User: The target is a RimJ/RimL family protein N-acetyltransferase from Alphaproteobacteria.

Target sequence: MTLPHIETERLLLRPRTLDDLESCLAMDRDPEVTKFVDGPWDEPDEHRAFILERMRSDYPDGLGYWTVTKLRQPDCFLGWILLLPYHWFENEVEIGWRFAKANWGQGYATEAAASALDHAVYSLGLNKIVADIHPENFASQKVAEKIGLIPVDNRQIDGMNMVSYQMPHSV

Starting minibinder: SEEVRRLERRLDELLRRFARRRTQIWDEYQEALERAGGSSEGVEEALEDYAARIQELFEEAAEMRQEIRGQLQQLRAEEQRRR

The predicted pose of the binder on its target:
Amino acid sequence: MTLPHIETERLLLRPRTLDDLESCLAMDRDPEVTKFVDGPWDEPDEHRAFILERMRSDYPDGLGYWTVTKLRQPDCFLGWILLLPYHWFENEVEIGWRFAKANWGQGYATEAAASALDHAVYSLGLNKIVADIHPENFASQKVAEKIGLIPVDNRQIDGMNMVSYQMPHSV
Amino acid sequence: SEEVRRLERRLDELLRRFARRRTQIWDEYQEALERAGGSSEGVEEALEDYAARIQELFEEAAEMRQEIRGQLQQLRAEEQRRR
Repeated sequence: MTLPHIETERLLLRPRTLDDLESCLAMDRDPEVTKFVDGPWDEPDEHRAFILERMRSDYPDGLGYWTVTKLRQPDCFLGWILLLPYHWFENEVEIGWRFAKANWGQGYATEAAASALDHAVYSLGLNKIVADIHPENFASQKVAEKIGLIPVDNRQIDGMNMVSYQMPHSV
Repeated sequence: SEEVRRLERRLDELLRRFARRRTQIWDEYQEALERAGGSSEGVEEALEDYAARIQELFEEAAEMRQEIRGQLQQLRAEEQRRR
């Protein structure tokens, strides 16, 4: 099943496809973009293979990667949003985002991630949506807070202490 | 159908209202953090209030959206059966 298109005030979230490959590679070449995320960013063949593997993966219905573009310019790549089954914890869905550095400071990540969170909660009926964020990644922590996630704990993710942002629960 | 389109517009309106209210709650949270002046008690109180208000927003929005989605699913199923 394909992901739905999601429109916001300024943005279009459309299913990420192989046509987005070069834009994803170009975004990741900026070390400020990948500062808090491990990956094969400096090894061109490995980097390409890494992205292609994710682009070719099958995800559960309604989950996957969206490419984010300007609303009326679907070839104007800004970044991506993901909603994926969480590798580290059963029954959790990870929300994540990455935007090309030139597009920072415009509120795009917040606008896109909020719409993806709405899709996860209200269209898919999910209630365990998580962003585990490096404690020094203040920009991403702010995005998580703005869309309605709160810091609920610290968790070890791949040997790294992360701040876990989750939807608030009744106490 | 016209009824389906009306409900889809209603759902879209709800999403816009939800987004505006979320932004308002965020802005008020930032003001509360400023008033706390770095006090750990004040910061914890501001976060707790923010969490409660966001939770209430999500719960209210989910109830309203679930009702509209249920109506859409029922209408679409009726239209398919008539064909």

Reply: Every structure and binding outcome discussed here is a computational prediction, not a measurement.

User: What happens with I54→F in the binder?

Reply: Predicted binding is weaker, so the starting design remains the baseline. I54, on helix 2, rests against the target's G148 and P168, whereas the mutant cannot be placed reliably. Glycine lets a neighbor approach the backbone closely, and a rigid ring may fit that spot poorly.

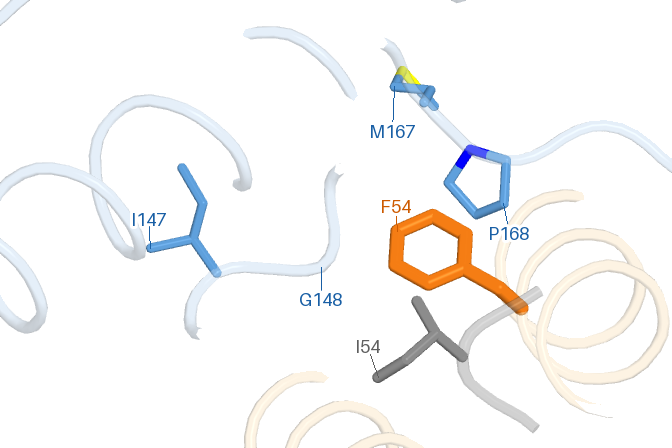
I54→F, with the old side chain in gray, the new one in orange, and target residues I147, G148, M167 and P168 in blue. Throughout, dashed lines are the polar contacts of just the one model drawn; the text counts only contacts that most of the models share.

User: What about F58→R?

Reply: Predicted binding is much weaker, and the mutation is dropped. F58, on helix 2, lies against the target's M167 and makes a backbone hydrogen bond to its Y122. With arginine, no dependable binding mode emerges, plausibly because a charge is costly to bury on this nonpolar patch.

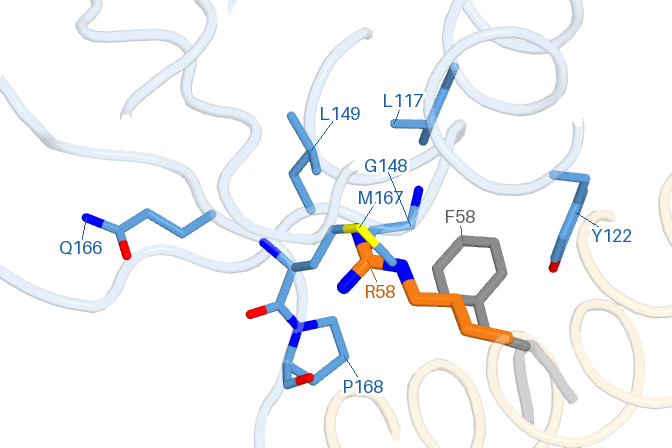
F58→R, overlaid on the baseline pose, near target residues L117, Y122, M167 and P168.

User: How does R22→L fare?

Reply: It makes predicted binding far weaker, so the baseline stands. R22, on helix 1, forms a salt bridge with the target's D118, and both touches its I147 and hydrogen bonds to that residue's backbone. Leucine can supply neither polar interaction, which may be why the binder's placement becomes uncertain.

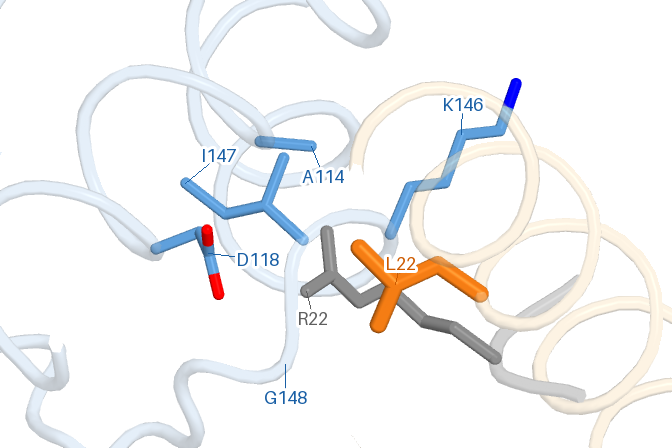
R22→L beside target residues A114, D118 and I147.

User: And Q55→L?

Reply: Predicted binding is stronger, and this becomes the baseline. Q55, on helix 2, contacts the target's H169 and S170. Leucine keeps both and also reaches P168 in the same loop. A nonpolar side chain suits the proline ring, so the added packing is a likely source of the gain.

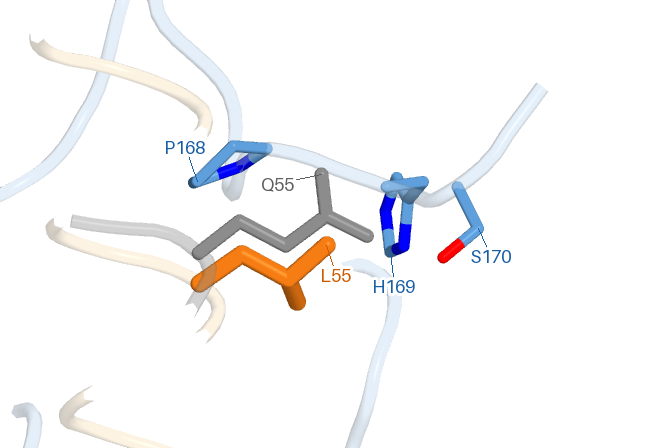
Q55→L beside target residues P168, H169 and S170.

User: What does E59→K do?

Reply: Predicted binding is about the same, and the baseline keeps E59. Glutamate and lysine alike only graze the target's S170 from helix 2. Tolerance of a charge reversal suggests that charge matters little at this edge of the interface.

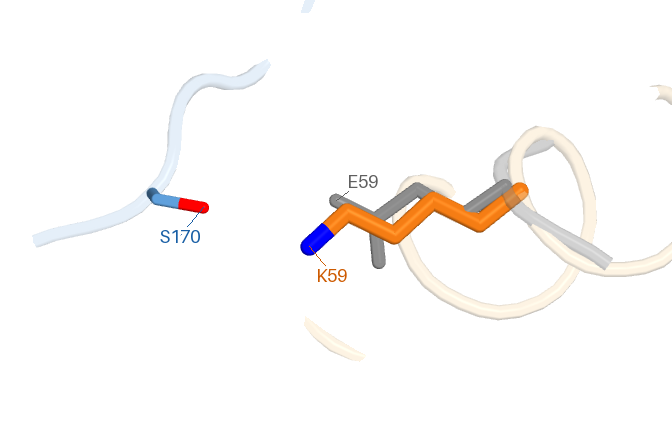
E59→K near target residue S170.

User: What if the step is I54→L?

Reply: There is little change in predicted binding, so I54 stays. Leucine covers the same target residues, G148 and P168. Elsewhere, binder F18 meets target Y122, binder F58 trades target L117 for P168, and binder E59 gains a hydrogen bond to target S170, while binder A62 loses target Y122. These shifts may roughly cancel.

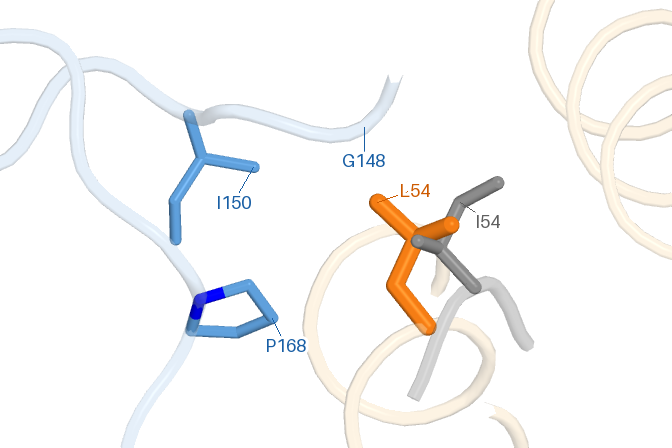
I54→L with target residues G148, I150 and P168.

User: How about R22→W?

Reply: Much weaker predicted binding rules this one out. The arginine's links to target D118 and I147 give way to a complex with no clear arrangement. Tryptophan is large and can donate a hydrogen bond, but it is uncharged, so bulk seems a poor substitute for the salt bridge.

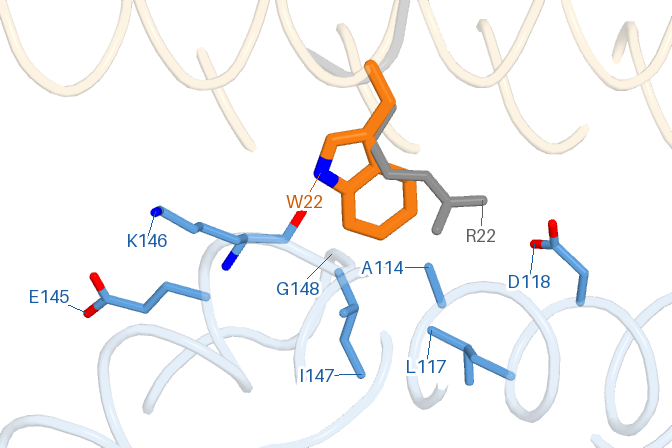
R22→W, overlaid on the baseline pose, near target residues A114, L117, D118 and I147.

User: What comes of A62→L?

Reply: Predicted binding holds roughly level, and the mutation is not carried forward. Either side chain at this helix 2 position leans on the target's Y122. There appears to be room for leucine, but it finds no new partner.

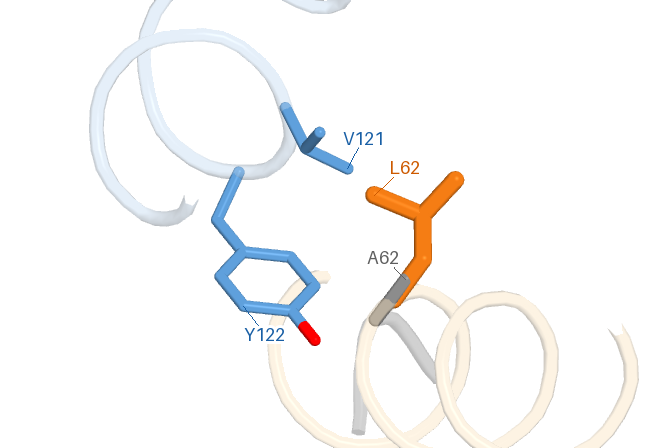
A62→L beside target residues V121 and Y122.

User: And R22→A + A51→K?

Reply: Together they make predicted binding far weaker, leaving the baseline as it is. Alanine removes the group that pairs with target D118, while lysine puts a long, charged chain where A51, on helix 2, meets target I150. The variant has no trustworthy placement, and either mutation or both could be responsible.

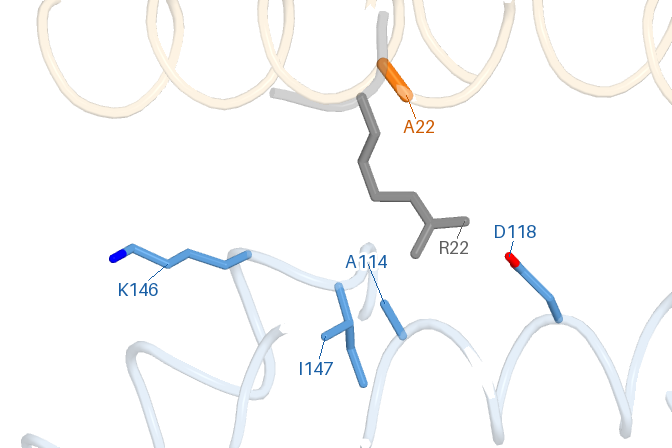
R22→A, overlaid on the baseline pose, near target residues A114, D118, K146 and I147.

User: What is the effect of L47→F?

Reply: Predicted binding is weaker, so L47 is retained. From helix 2, both side chains contact the target's I150 and P151, but binder F58 loses its contact with target L117. The larger ring may nudge the helix, though the local contacts alone do not explain the decline.

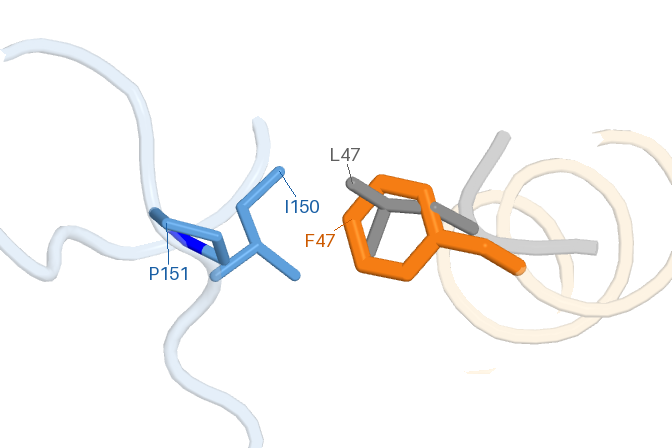
L47→F beside target residues I150 and P151.

User: How does A51→L + F58→M turn out?

Reply: Predicted binding comes out much weaker, and neither is kept. In the baseline, binder A51 meets target I150, and binder F58 lies against target L117 and M167. The variant's position is unresolved. Both replacements are nonpolar, which points to size or shape, but their effects cannot be separated.

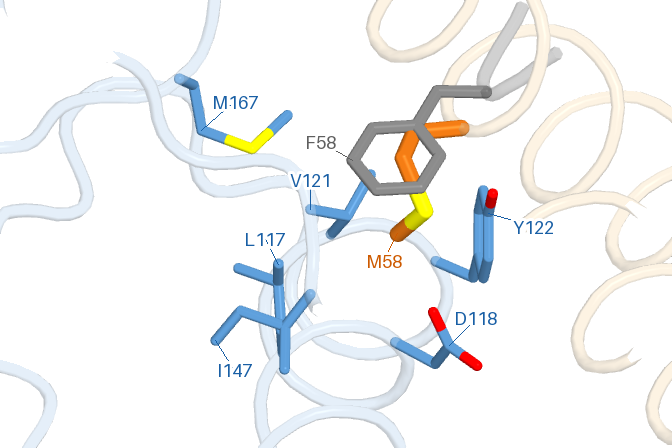
F58→M, overlaid on the baseline pose, near target residues L117, Y122 and M167.

User: What about Y50→I + R65→Y?

Reply: This pair gives far weaker predicted binding and is discarded. On helix 2, Y50 hydrogen bonds to the backbone of target E145 and touches target I150, while R65 contacts target Y122 and hydrogen bonds to target S123. No convincing complex is predicted afterward. Losing the Y50 hydroxyl could matter, but this step does not isolate it.

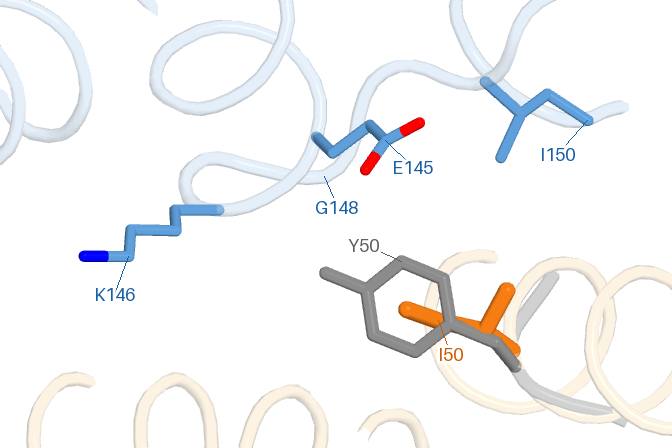
Y50→I, overlaid on the baseline pose, near target residues E145, K146, G148 and I150.

User: And Y29→D?

Reply: Predicted binding is much weaker, so Y29 stays. This helix 1 tyrosine only brushes the target's E145. Aspartate makes no lasting contact, the binder shifts, and its F58 loses target L117. So slight an original contact hardly explains the loss, although repulsion from E145 or poorer packing within the binder might.

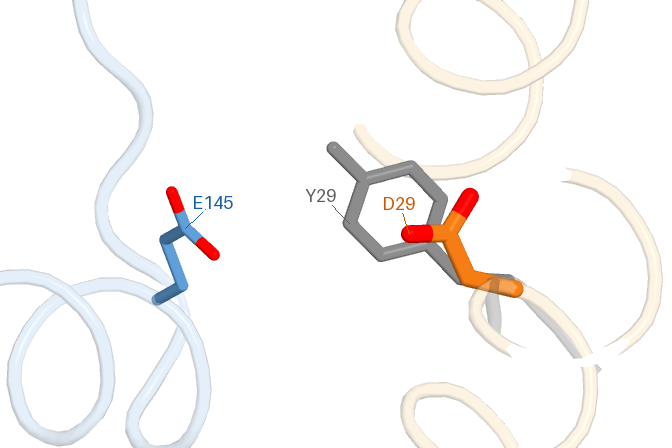
Y29→D near target residue E145.

User: What happens with Y50→L + A51→W?

Reply: The result is far weaker predicted binding, and the baseline is unchanged. Leucine cannot reproduce the tyrosine's hydrogen bond to the backbone of target E145, and tryptophan adds great bulk where alanine meets target I150. Either could explain why the prediction settles on no reliable pose.

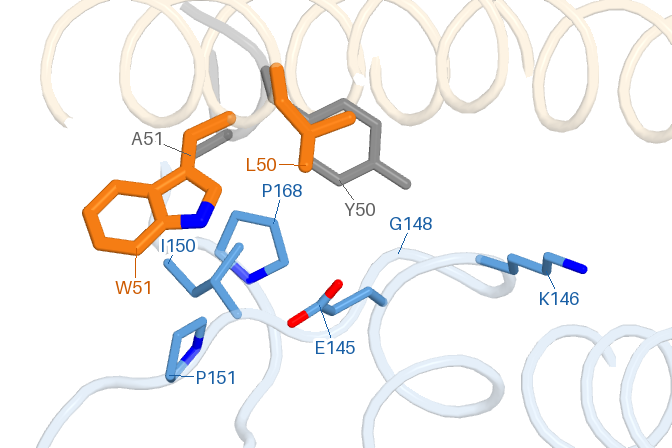
Y50→L + A51→W with target residues E145, G148, I150 and P151.

User: How does R22→K + F58→R do?

Reply: Predicted binding is far weaker, and both are left behind. Binder R22 normally engages target D118 and I147, and binder F58 covers target L117 and M167, but the variant's contacts are uncertain. F58→R is already very damaging alone in the starting design, so this step cannot tell us whether lysine could replace R22.

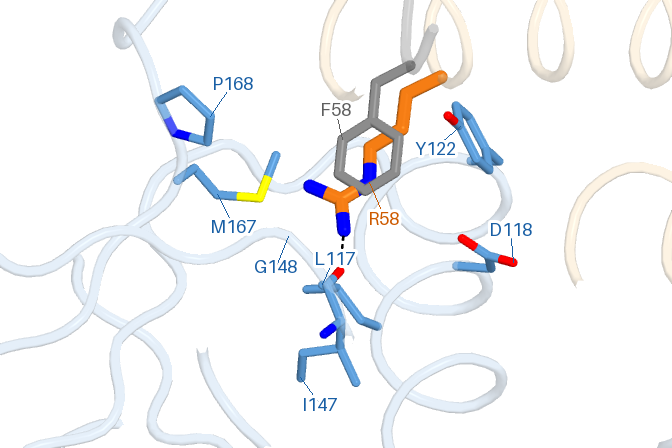
F58→R among target residues L117, D118, Y122 and M167.

User: What does A51→V do?

Reply: It leaves predicted binding much weaker, so alanine remains. A51 sits against the target's I150, and with valine the binder no longer docks convincingly. The space may be too tight, or the branched side chain may suit the helix poorly. Crowding would also fit the losses in the pairs carrying lysine, leucine or tryptophan here.

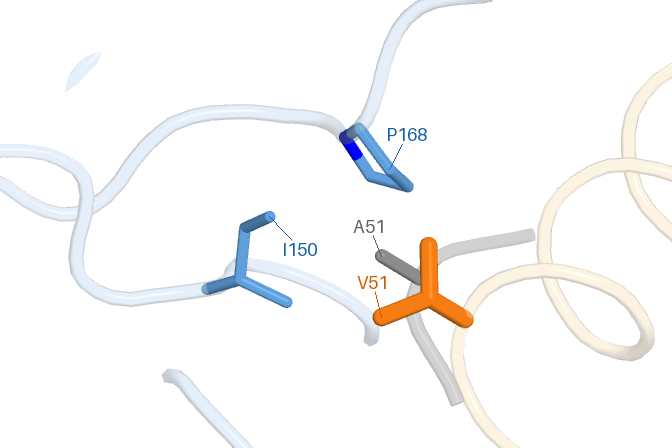
A51→V beside target residues I150 and P168.

User: And L15→R + R65→H?

Reply: Predicted binding is stronger, and both mutations join the baseline. Position 15, on helix 1, has no persistent target contact before or after. H65 still rests on target Y122 but lacks the arginine's hydrogen bond to target S123, and binder A62 loses its contact with Y122. These contacts do not explain the gain, and neither mutation can be credited alone.

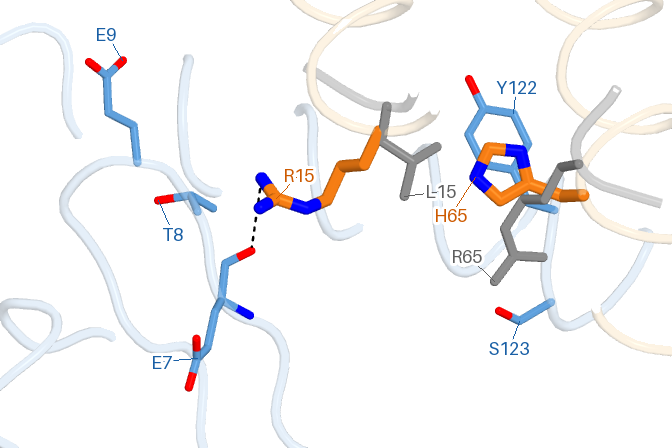
L15→R + R65→H with target residues E7, T8, E9, Y122 and S123.

User: Which design is best overall?

Reply: The one carrying L15→R + Q55→L + R65→H. Its predicted binding is far stronger than the starting design's, and its interface is modelled with confidence.

Final sequence: SEEVRRLERRLDELRRRFARRRTQIWDEYQEALERAGGSSEGVEEALEDYAARILELFEEAAEMHQEIRGQLQQLRAEEQRRR

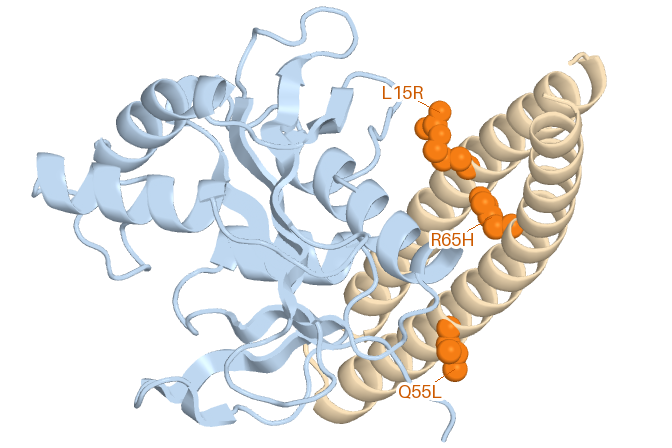
The whole final complex, with the target in pale blue, the binder in pale orange, and the side chains changed from the start as orange spheres.

User: What does this target want from a binder?

Reply: The predictions favor a largely nonpolar face with well-placed polar anchors. Those anchors are arginine at binder position 22, pairing with target D118, and tyrosine at 50, hydrogen bonding to the backbone of target E145, although Y50 is only ever changed alongside another residue.

Along the target's loops, they favor leucine at binder position 47 against I150 and P151, a small alanine at 51 against I150, isoleucine or leucine at 54 over G148 and P168, and leucine at 55 along P168 to S170. Phenylalanine at 58 spans the target's L117, Y122 and M167.

Binder W26 covers target K142, E145 and K146, binder A61 meets target Y122, and binder R69 meets target S123, but alternatives there are untested. Histidine at 65, also on target Y122, is supported only together with arginine at 15. Lysine at 59 and leucine at 62 are tolerated without benefit.

The predictions argue against replacing the binder's R22 with a nonpolar residue, putting arginine at 58 or aspartate at 29, enlarging A51, and placing phenylalanine at 47 or 54.